# Designing a minibinder against a plant leucine-rich repeat protein

The target is a leucine-rich repeat-containing N-terminal plant-type domain-containing protein from commelinids.

Target sequence: MTSSKPLSTSSLLRLLSLLLFLFSANVASSSAATDCDPDDRAALLRVKSQLGDPVRLSSWQPSTNCCAWEPAVFCNAEGRVTGLALYALGELKAPVPPALGELTALEILQIESVPGLSAPIPPSFSNLTRLRDLDINGTSISGPVPAFLSCANLSTLVIANSKLAGPIPASLAALPNLRYLDLSGNMLSGAIPPGLLHGSFRFLILSNNRLTGEIPPVDYSDVDTVDLSRNGLTGDPTPFLFGITRPAVKIDLSWNELEFDMTGVSFPHHLRFLDLSHNRITGSVAKSLMDVNLEHFDVSYNELCGEIPAGRFMAVHGPDCYAQNKCLCGAPLTPCVSGL

Starting binder: MSDLSEKYSEKFSDNDDPRENFAYMARELAREYWDYFVGDDEDIDDDQARSYFLAKFLPFGLIDDDDLSDDERLELFKEFLEEEIDEILAENA

Modelled complex:
């Protein structure tokens, strides 16, 4: 037998009061705990406006929490914007927004594949004193590489496949934490500043520019990956990039005007990628390469002569790796012969 | 990052399966670069480390040129990145 007695009015009132209290507490607590800094929200809305209000950013609204905005706004526990990633913005034509410099807590700025983004990096970027990671790829950003003197925390600097011109600032070598530098695919000119090859860099990518002059001498380098390919560089990289104890895994110096005798050169023990093609390298293929397990090897289009070293690590490299040299012989090329 | 972007663009330029490409790229990026960009910073927690790594590498989902929309590619690549991040965080626990 089931009882169907209705709930008392007092019990319903207590239940309703509890539900209203729980709802109010949840809403208030959630809003207060996660809301973004009002000045950072205003700066992001200026960024959106300066980009021409792209549809991708339509969720950026004045009365909403900017720490929840898409595609990628990241905040710290205090509600300051520390990370911003701009991508998939569709068709736009706009300068780099100066309002980005108003995000003074910013640690990470990523801009990917925004070909309509143009003009020089604004001076307001000097306000980004907490910036650790600036990564800009595939834009029409023009003008000089900024000095970044106020960005002491900068550890990653990428402005690639863009329209930068002029020299690389020597001040980049003075940045104490900079370990990843990629300025590839621009119109940069002049010499590589001497300090950029010192041992703080792990990744140095300057390929596809108009750089000239000699690769500067350095006391040591801790570079894991160096790519200086497709420039007009001259000189001898061996004192500082090559040697058994060097940590380099990838060395690409192809398509330059480098000139040195390769005969007695030693290579990093852990080297996996070596491209020296399209230079003016002389001597013979270094015998030390017998002990280096390369996944990629190319010395084509140089001035090398003599017998190619044998051994299991050398046997995997085809004839194209040696093509267009002065007088190389031995497998995979034709045998060395005496008297002819 | 442009060197990494070009590497994967060249590797995946023809008729590639986006799920296989994204799985490969996510694994390689996470295993080679987690410690380098986020894993050595003792001042950030796991949620911050996840957010920083995603901000850095999620746009690599736009490299693939198949029939998927940008939003579909980013959502799919995020799934693979999150799986690799979860593995690393579990190993470090």

All structures and binding outcomes here are computed predictions, with no measurements behind them.

1. What does A55I, in the binder's third helix, do? The modelled interaction gets stronger. Ala55 rests against target Phe74, and isoleucine keeps that contact while also reaching target Gly83 and Ile108. The branched hydrocarbon probably fills space over these strands that a lone methyl group leaves empty. This design becomes the template, the best so far and the base for the next swap.

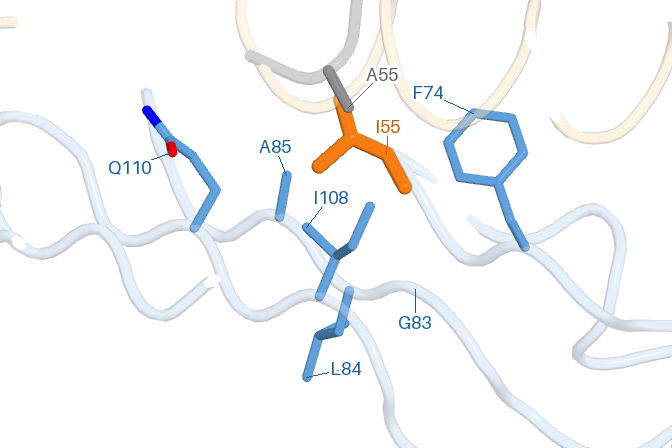
A55I beside target Phe74, Gly83 and Ile108, with the old side chain gray, the new one orange and target residues blue. Dashes in these pictures mark polar contacts in a single prediction; a bond that most other predictions lack is treated as absent in the text.

2. How does Y36E, in the second helix, fare? It gives a poorer predicted binder. Tyr36 lies against target Tyr180 and Phe203, whereas glutamate keeps only Phe203. The binder also shifts, and its Met1 leaves target Asp135. A charged carboxylate is likely a poor substitute for a ring on this aromatic surface, and the template keeps Tyr36.

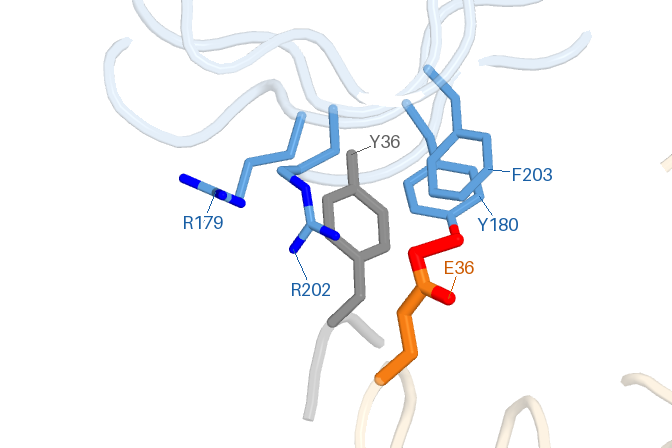
Y36E with target Arg179, Tyr180, Arg202 and Phe203.

3. What follows from D3Y, in the first helix? The design is predicted to bind better. Asp3 only grazes target Ile205, but tyrosine spreads across target Phe203, Ile205, Thr225 and Lys250 and hydrogen-bonds to that lysine. Tyrosine seems to suit this patch because it offers a ring for the nonpolar surface and a hydroxyl for the polar edge. The swap joins the template.

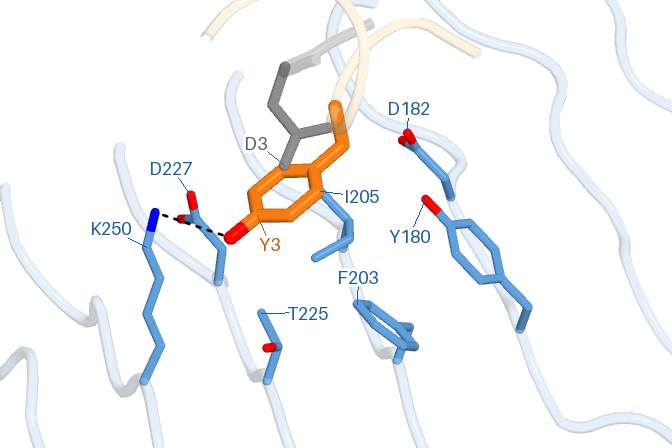
D3Y among target Phe203, Ile205, Thr225 and Lys250.

4. What happens when D41N, in the loop after the second helix, is paired with D70L, in the fourth helix? The pair is favored by the calculation. Asp41 has a salt bridge to target Arg132, which asparagine merely brushes, and binder position 70 hardly meets target Ala88 before or after. Elsewhere, binder Leu4 settles on target Tyr180 and binder Tyr33 on target Phe203, while binder Met1 trades its packing for a backbone hydrogen bond to target Asn161. The contacts at the swapped positions do not explain the gain, and neither swap can be credited alone. Both are carried forward.

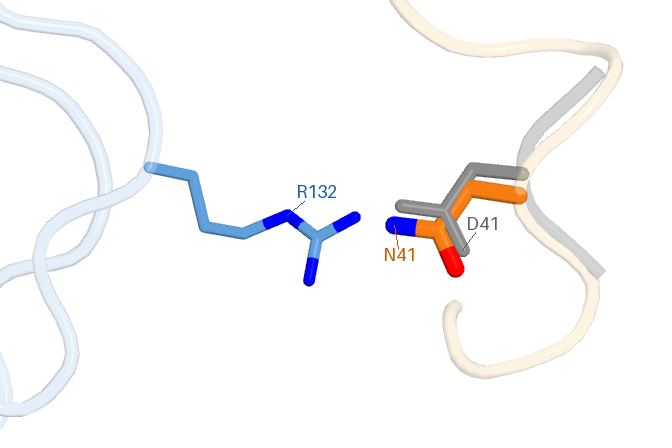
D41N next to target Arg132.

5. How does I55M, in the third helix, compare with the template? It is predicted to bind worse. Methionine covers the same target residues as isoleucine: Ala72, Phe74, Gly83, Leu84, Ala85 and Ile108. The partners therefore do not explain the difference. Possibly a compact, branched side chain fills this site at less cost than a flexible one that must be held still. Ile55 stays.

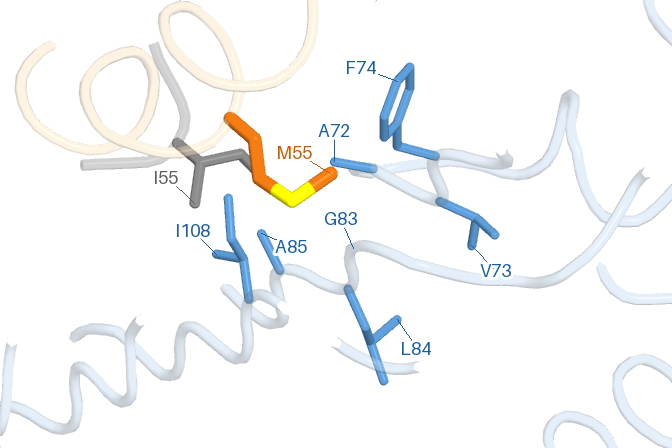
I55M over target Ala72, Phe74, Gly83, Leu84, Ala85 and Ile108.

6. What is the effect of I44L, in the loop before the third helix? Predicted binding is about the same. Ile44 only skims target Glu107, and leucine makes no lasting contact. A similar side chain at the rim of the interface apparently has little to gain or lose, and the template is unchanged.

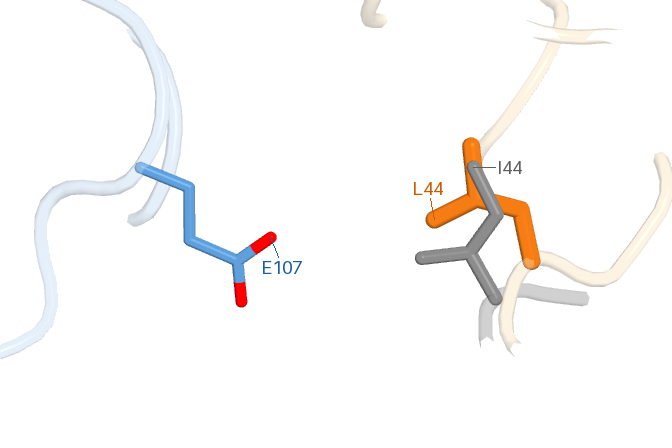
I44L near target Glu107.

7. What does Y3D do to the current template? The modelled interaction gets much weaker. Tyr3 lies on target Phe203, Ile205 and Thr225 and hydrogen-bonds to Lys250, while aspartate scarcely reaches that lysine. Binder Leu4 and Tyr33 also lose their packing on target Tyr180 and Phe203, respectively. As in round 3, a negative charge near the lysine seems to be worth less than a ring covering the patch. Tyr3 is kept.

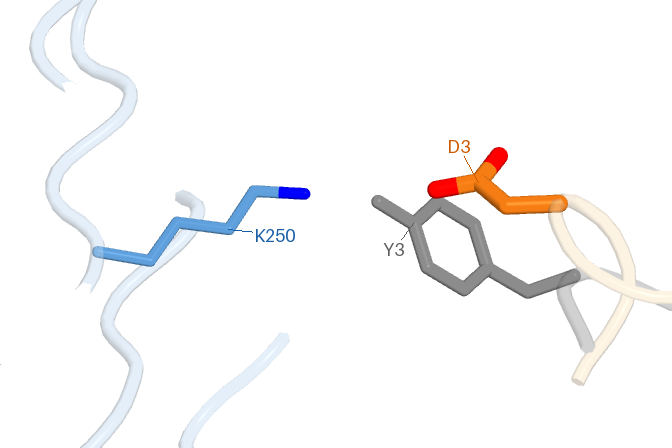
Y3D near target Lys250, with the old binder laid onto the new pose.

8. What comes of A90E, near the end of the fourth helix? The calculation finds little difference. Neither alanine nor glutamate has a steady partner on the target, so the added charge probably lies too far away to matter. The swap is not adopted.

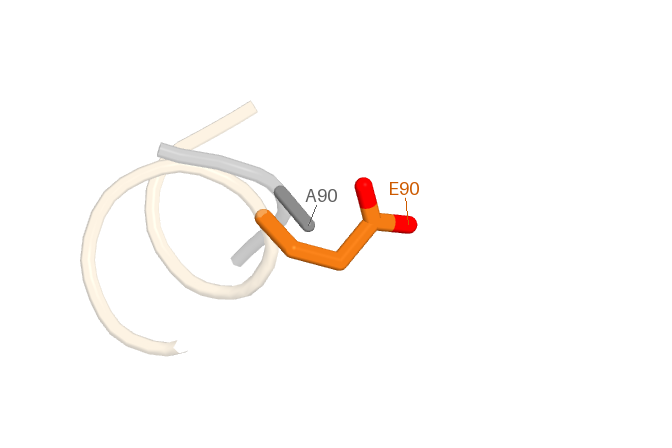
A90E, with no target residue close enough to be drawn.

9. How do Y33D, in the second helix, and K56Y, in the third, fare together? They make a much poorer predicted binder. Tyr33 rests on target Phe203, but aspartate finds no stable contact. Lys56 forms salt bridges with target Asp133 and Asp135; tyrosine touches target Ile108 and hydrogen-bonds to Asp133, but has no positive charge to offer. The binder shifts, and its Tyr3 loses the hydrogen bond to target Lys250. Lost aromatic packing, lost charge pairing or both could be responsible. Neither swap is kept.

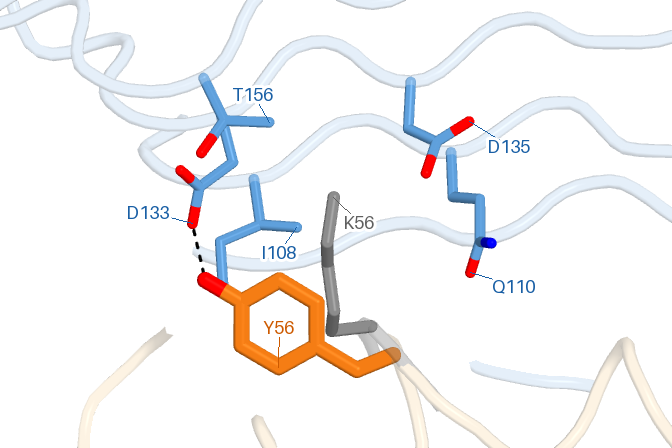
K56Y with target Ile108, Asp133 and Asp135.

10. What happens when I44L and A90E are combined? The modelled interaction is essentially unchanged. Binder position 44 gives up its faint touch on target Glu107, and position 90 remains out of contact. The pair behaves as each swap does alone, and the template stands.

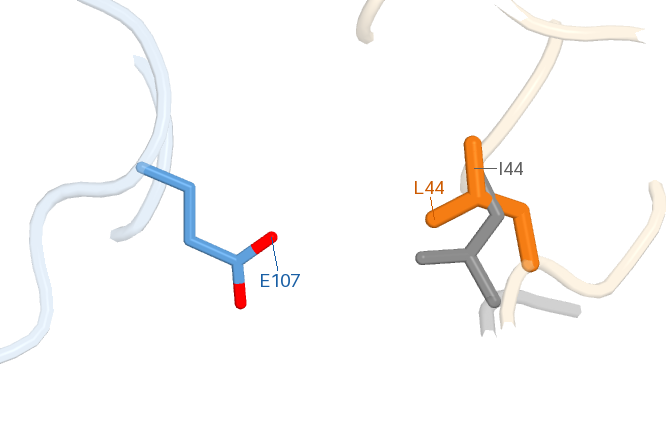
I44L beside target Glu107.

11. What does K56W, in the third helix, bring? It is strongly disfavored by the calculation. Tryptophan lies against target Asp133, Asp135 and Thr156, and its backbone hydrogen-bonds to target Gln110, but the lysine's salt bridges to the aspartates are gone. Binder Tyr3 and Leu4 also lose some packing. This single swap suggests that the acidic patch needs a positive charge more than a large ring, which also fits the tyrosine in round 9. Lys56 remains.

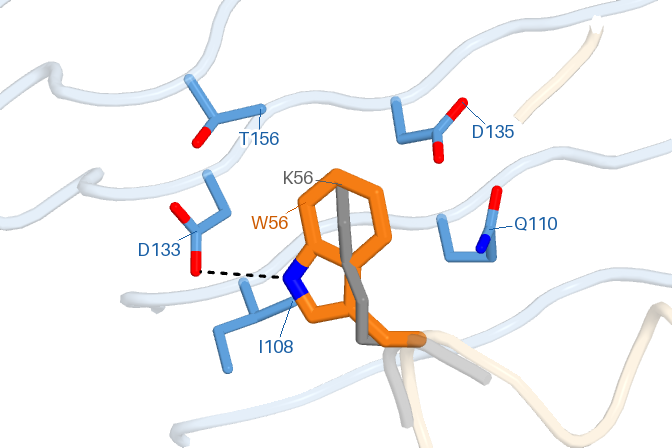
K56W with target Gln110, Asp133, Asp135 and Thr156.

12. How does S9A, in the first helix, work alongside I44L? The design is predicted to bind about as well as the template. Binder position 9 has no persistent target contact as serine or alanine, and Leu44 again lacks the glancing contact with target Glu107. Both swaps appear peripheral, and neither is carried forward.

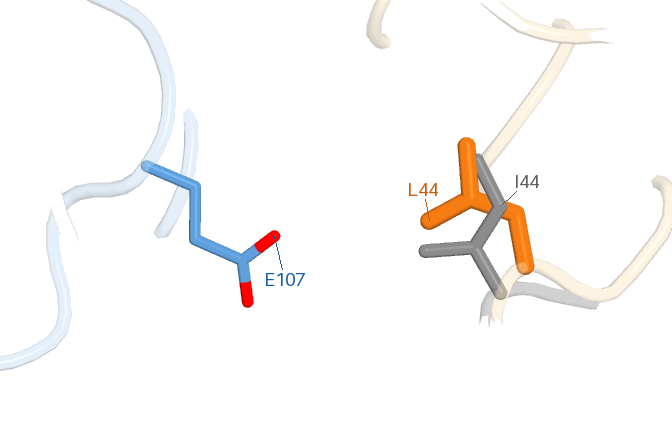
I44L shown with target Glu107.

13. What results from L62Q, in the third helix? The modelled interaction gets weaker. Leu62 sits against target Tyr87 and Glu112. Glutamine keeps Tyr87, leaves Glu112 and reaches target Ala88, hydrogen-bonding to its backbone, while binder Met1 and Leu4 lose contacts elsewhere. The new bond probably does not repay the loss of a nonpolar partner for the tyrosine ring, since an amide must shed water to form it. The template keeps Leu62.

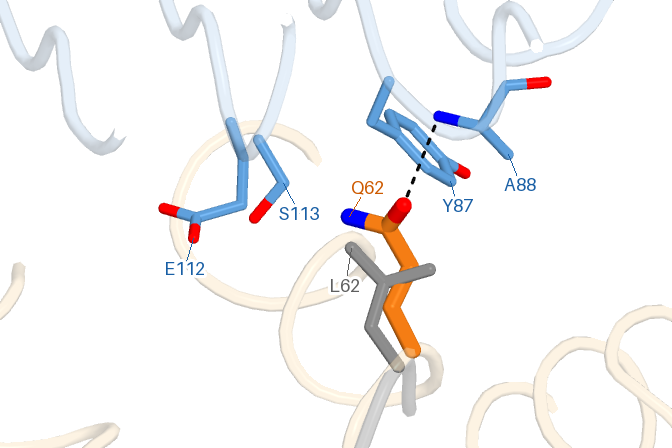
L62Q by target Tyr87, Ala88 and Glu112.

14. How does the design respond to P59R, also in the third helix? It is predicted to bind far worse. Pro59 nestles against target Tyr87, Gln110 and Glu112. Arginine gives up Tyr87 and forms salt bridges with target Glu112 and Asp135. Meanwhile, binder Tyr52 loses its packing and hydrogen bond with target Thr82, and binder Tyr33 leaves target Phe203. The long side chain may unsettle a close fit by more than its salt bridges can repay. Pro59 stays.

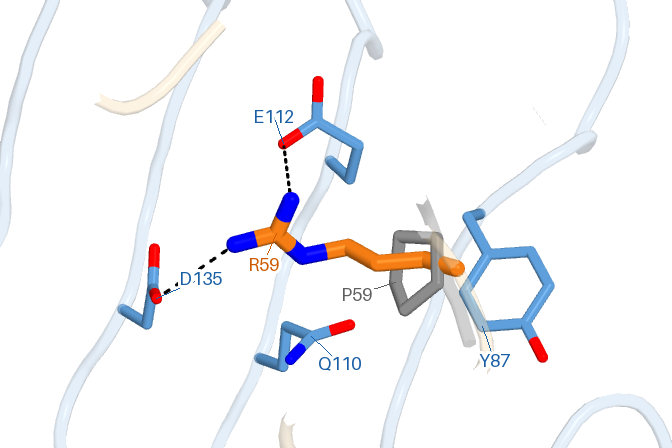
P59R among target Tyr87, Gln110, Glu112 and Asp135.

15. What about Y52H, earlier in the same helix? The result is a much poorer predicted binder. Tyr52 presses against target Thr82, Glu107 and Ile108 and hydrogen-bonds to Thr82 and Glu107. Histidine keeps Ile108 but bonds to target Asp133 instead. The binder moves, and its Tyr3 comes off target Ile205 and Thr225. Tyrosine's longer reach and hydroxyl likely help to hold the whole binder in register. The swap is dropped.

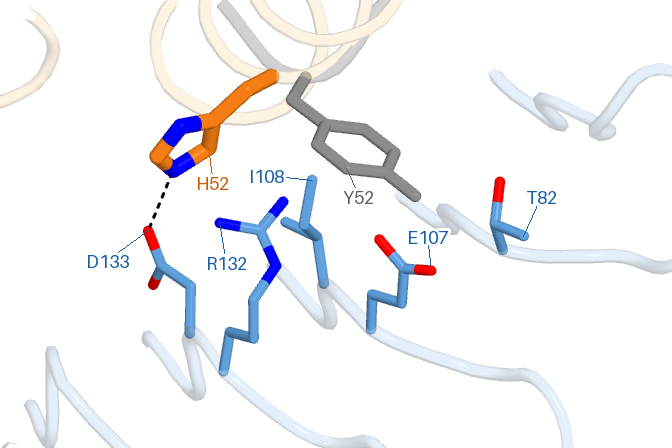
Y52H with target Thr82, Glu107, Ile108 and Asp133.

16. What do L4I, in the first helix, and E32Y, in the second, do together? The calculation strongly disfavors them. Leu4 lies on target Tyr180 and Phe203, while isoleucine just brushes Tyr180. Glu32 has a salt bridge with target Arg202, which tyrosine exchanges for contact with Phe203, and binder Tyr33 loses its own place on that ring. Altered branching at position 4 or the missing charge at 32 may be the cause, but this round cannot separate them. The template is unchanged.

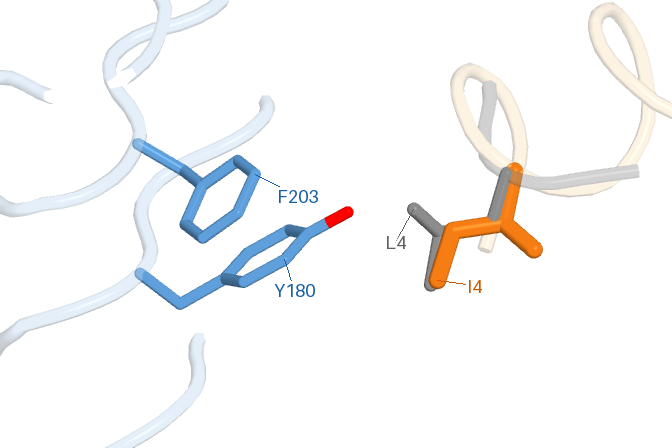
L4I beside target Tyr180 and Phe203.

17. How does L4F fare when paired with the loop swap N41D? The modelled interaction gets much weaker. Phenylalanine meets target Tyr180 and Phe203 just as leucine does. Asn41 lightly touches target Arg132, and aspartate here makes no steady contact, so the earlier salt bridge does not return. Binder Tyr33 leaves Phe203, and binder Met1 and Tyr36 lose hydrogen bonds to target Asn161 and Arg179, respectively. The larger ring may crowd its neighbors, though the loop swap could contribute too. Neither is kept.

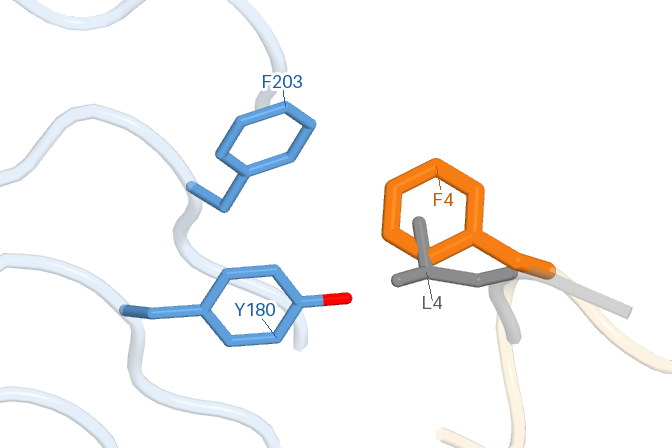
L4F beside target Tyr180 and Phe203.

The best design overall is the template from round 4, which carries D3Y, D41N, A55I and D70L. It is predicted to bind far better than the starting binder, and its interface is modelled with confidence.

Final binder: MSYLSEKYSEKFSDNDDPRENFAYMARELAREYWDYFVGDNEDIDDDQARSYFLIKFLPFGLIDDDDLSLDERLELFKEFLEEEIDEILAENA

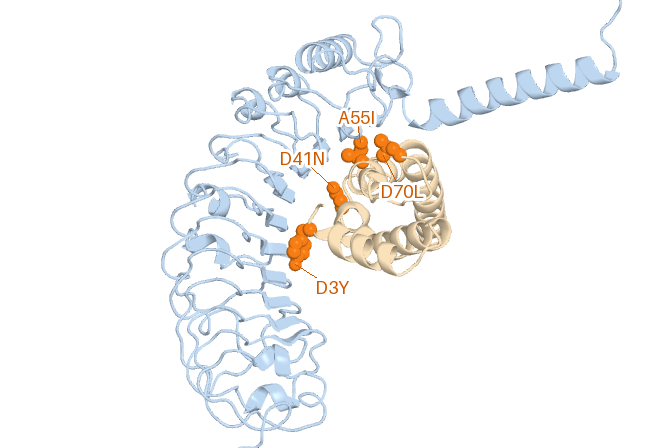
The whole final complex, with the target pale blue, the binder pale orange and the side chains that differ from the start as orange spheres.

Against this target, the predictions favor a third helix that matches each patch it crosses. Binder position 55 does best with a branched hydrophobic side chain over target Phe74 and Ile108, isoleucine being preferred to alanine or methionine. Position 52 favors a tyrosine that reaches target Thr82 and Glu107, and position 56 a lysine facing target Asp133 and Asp135. Compact Pro59 and nonpolar Leu62 suit the surface around target Tyr87.

The predictions also favor covering the target's aromatic patch at Tyr180 and Phe203, with tyrosine preferred to an acidic residue at binder positions 3 and 36. Binder Leu4 and Tyr33 share that patch, and binder Glu32 pairs with target Arg202, but the evidence for these, as for binder Asn41 and Leu70, comes only from paired swaps. The swaps tried at binder positions 9, 44 and 90 make little predicted difference. The changes to avoid, by these calculations, are acids on the aromatic patch, a ring in place of binder Lys56, and new hydrogen bonds or salt bridges that come at the expense of an existing close fit.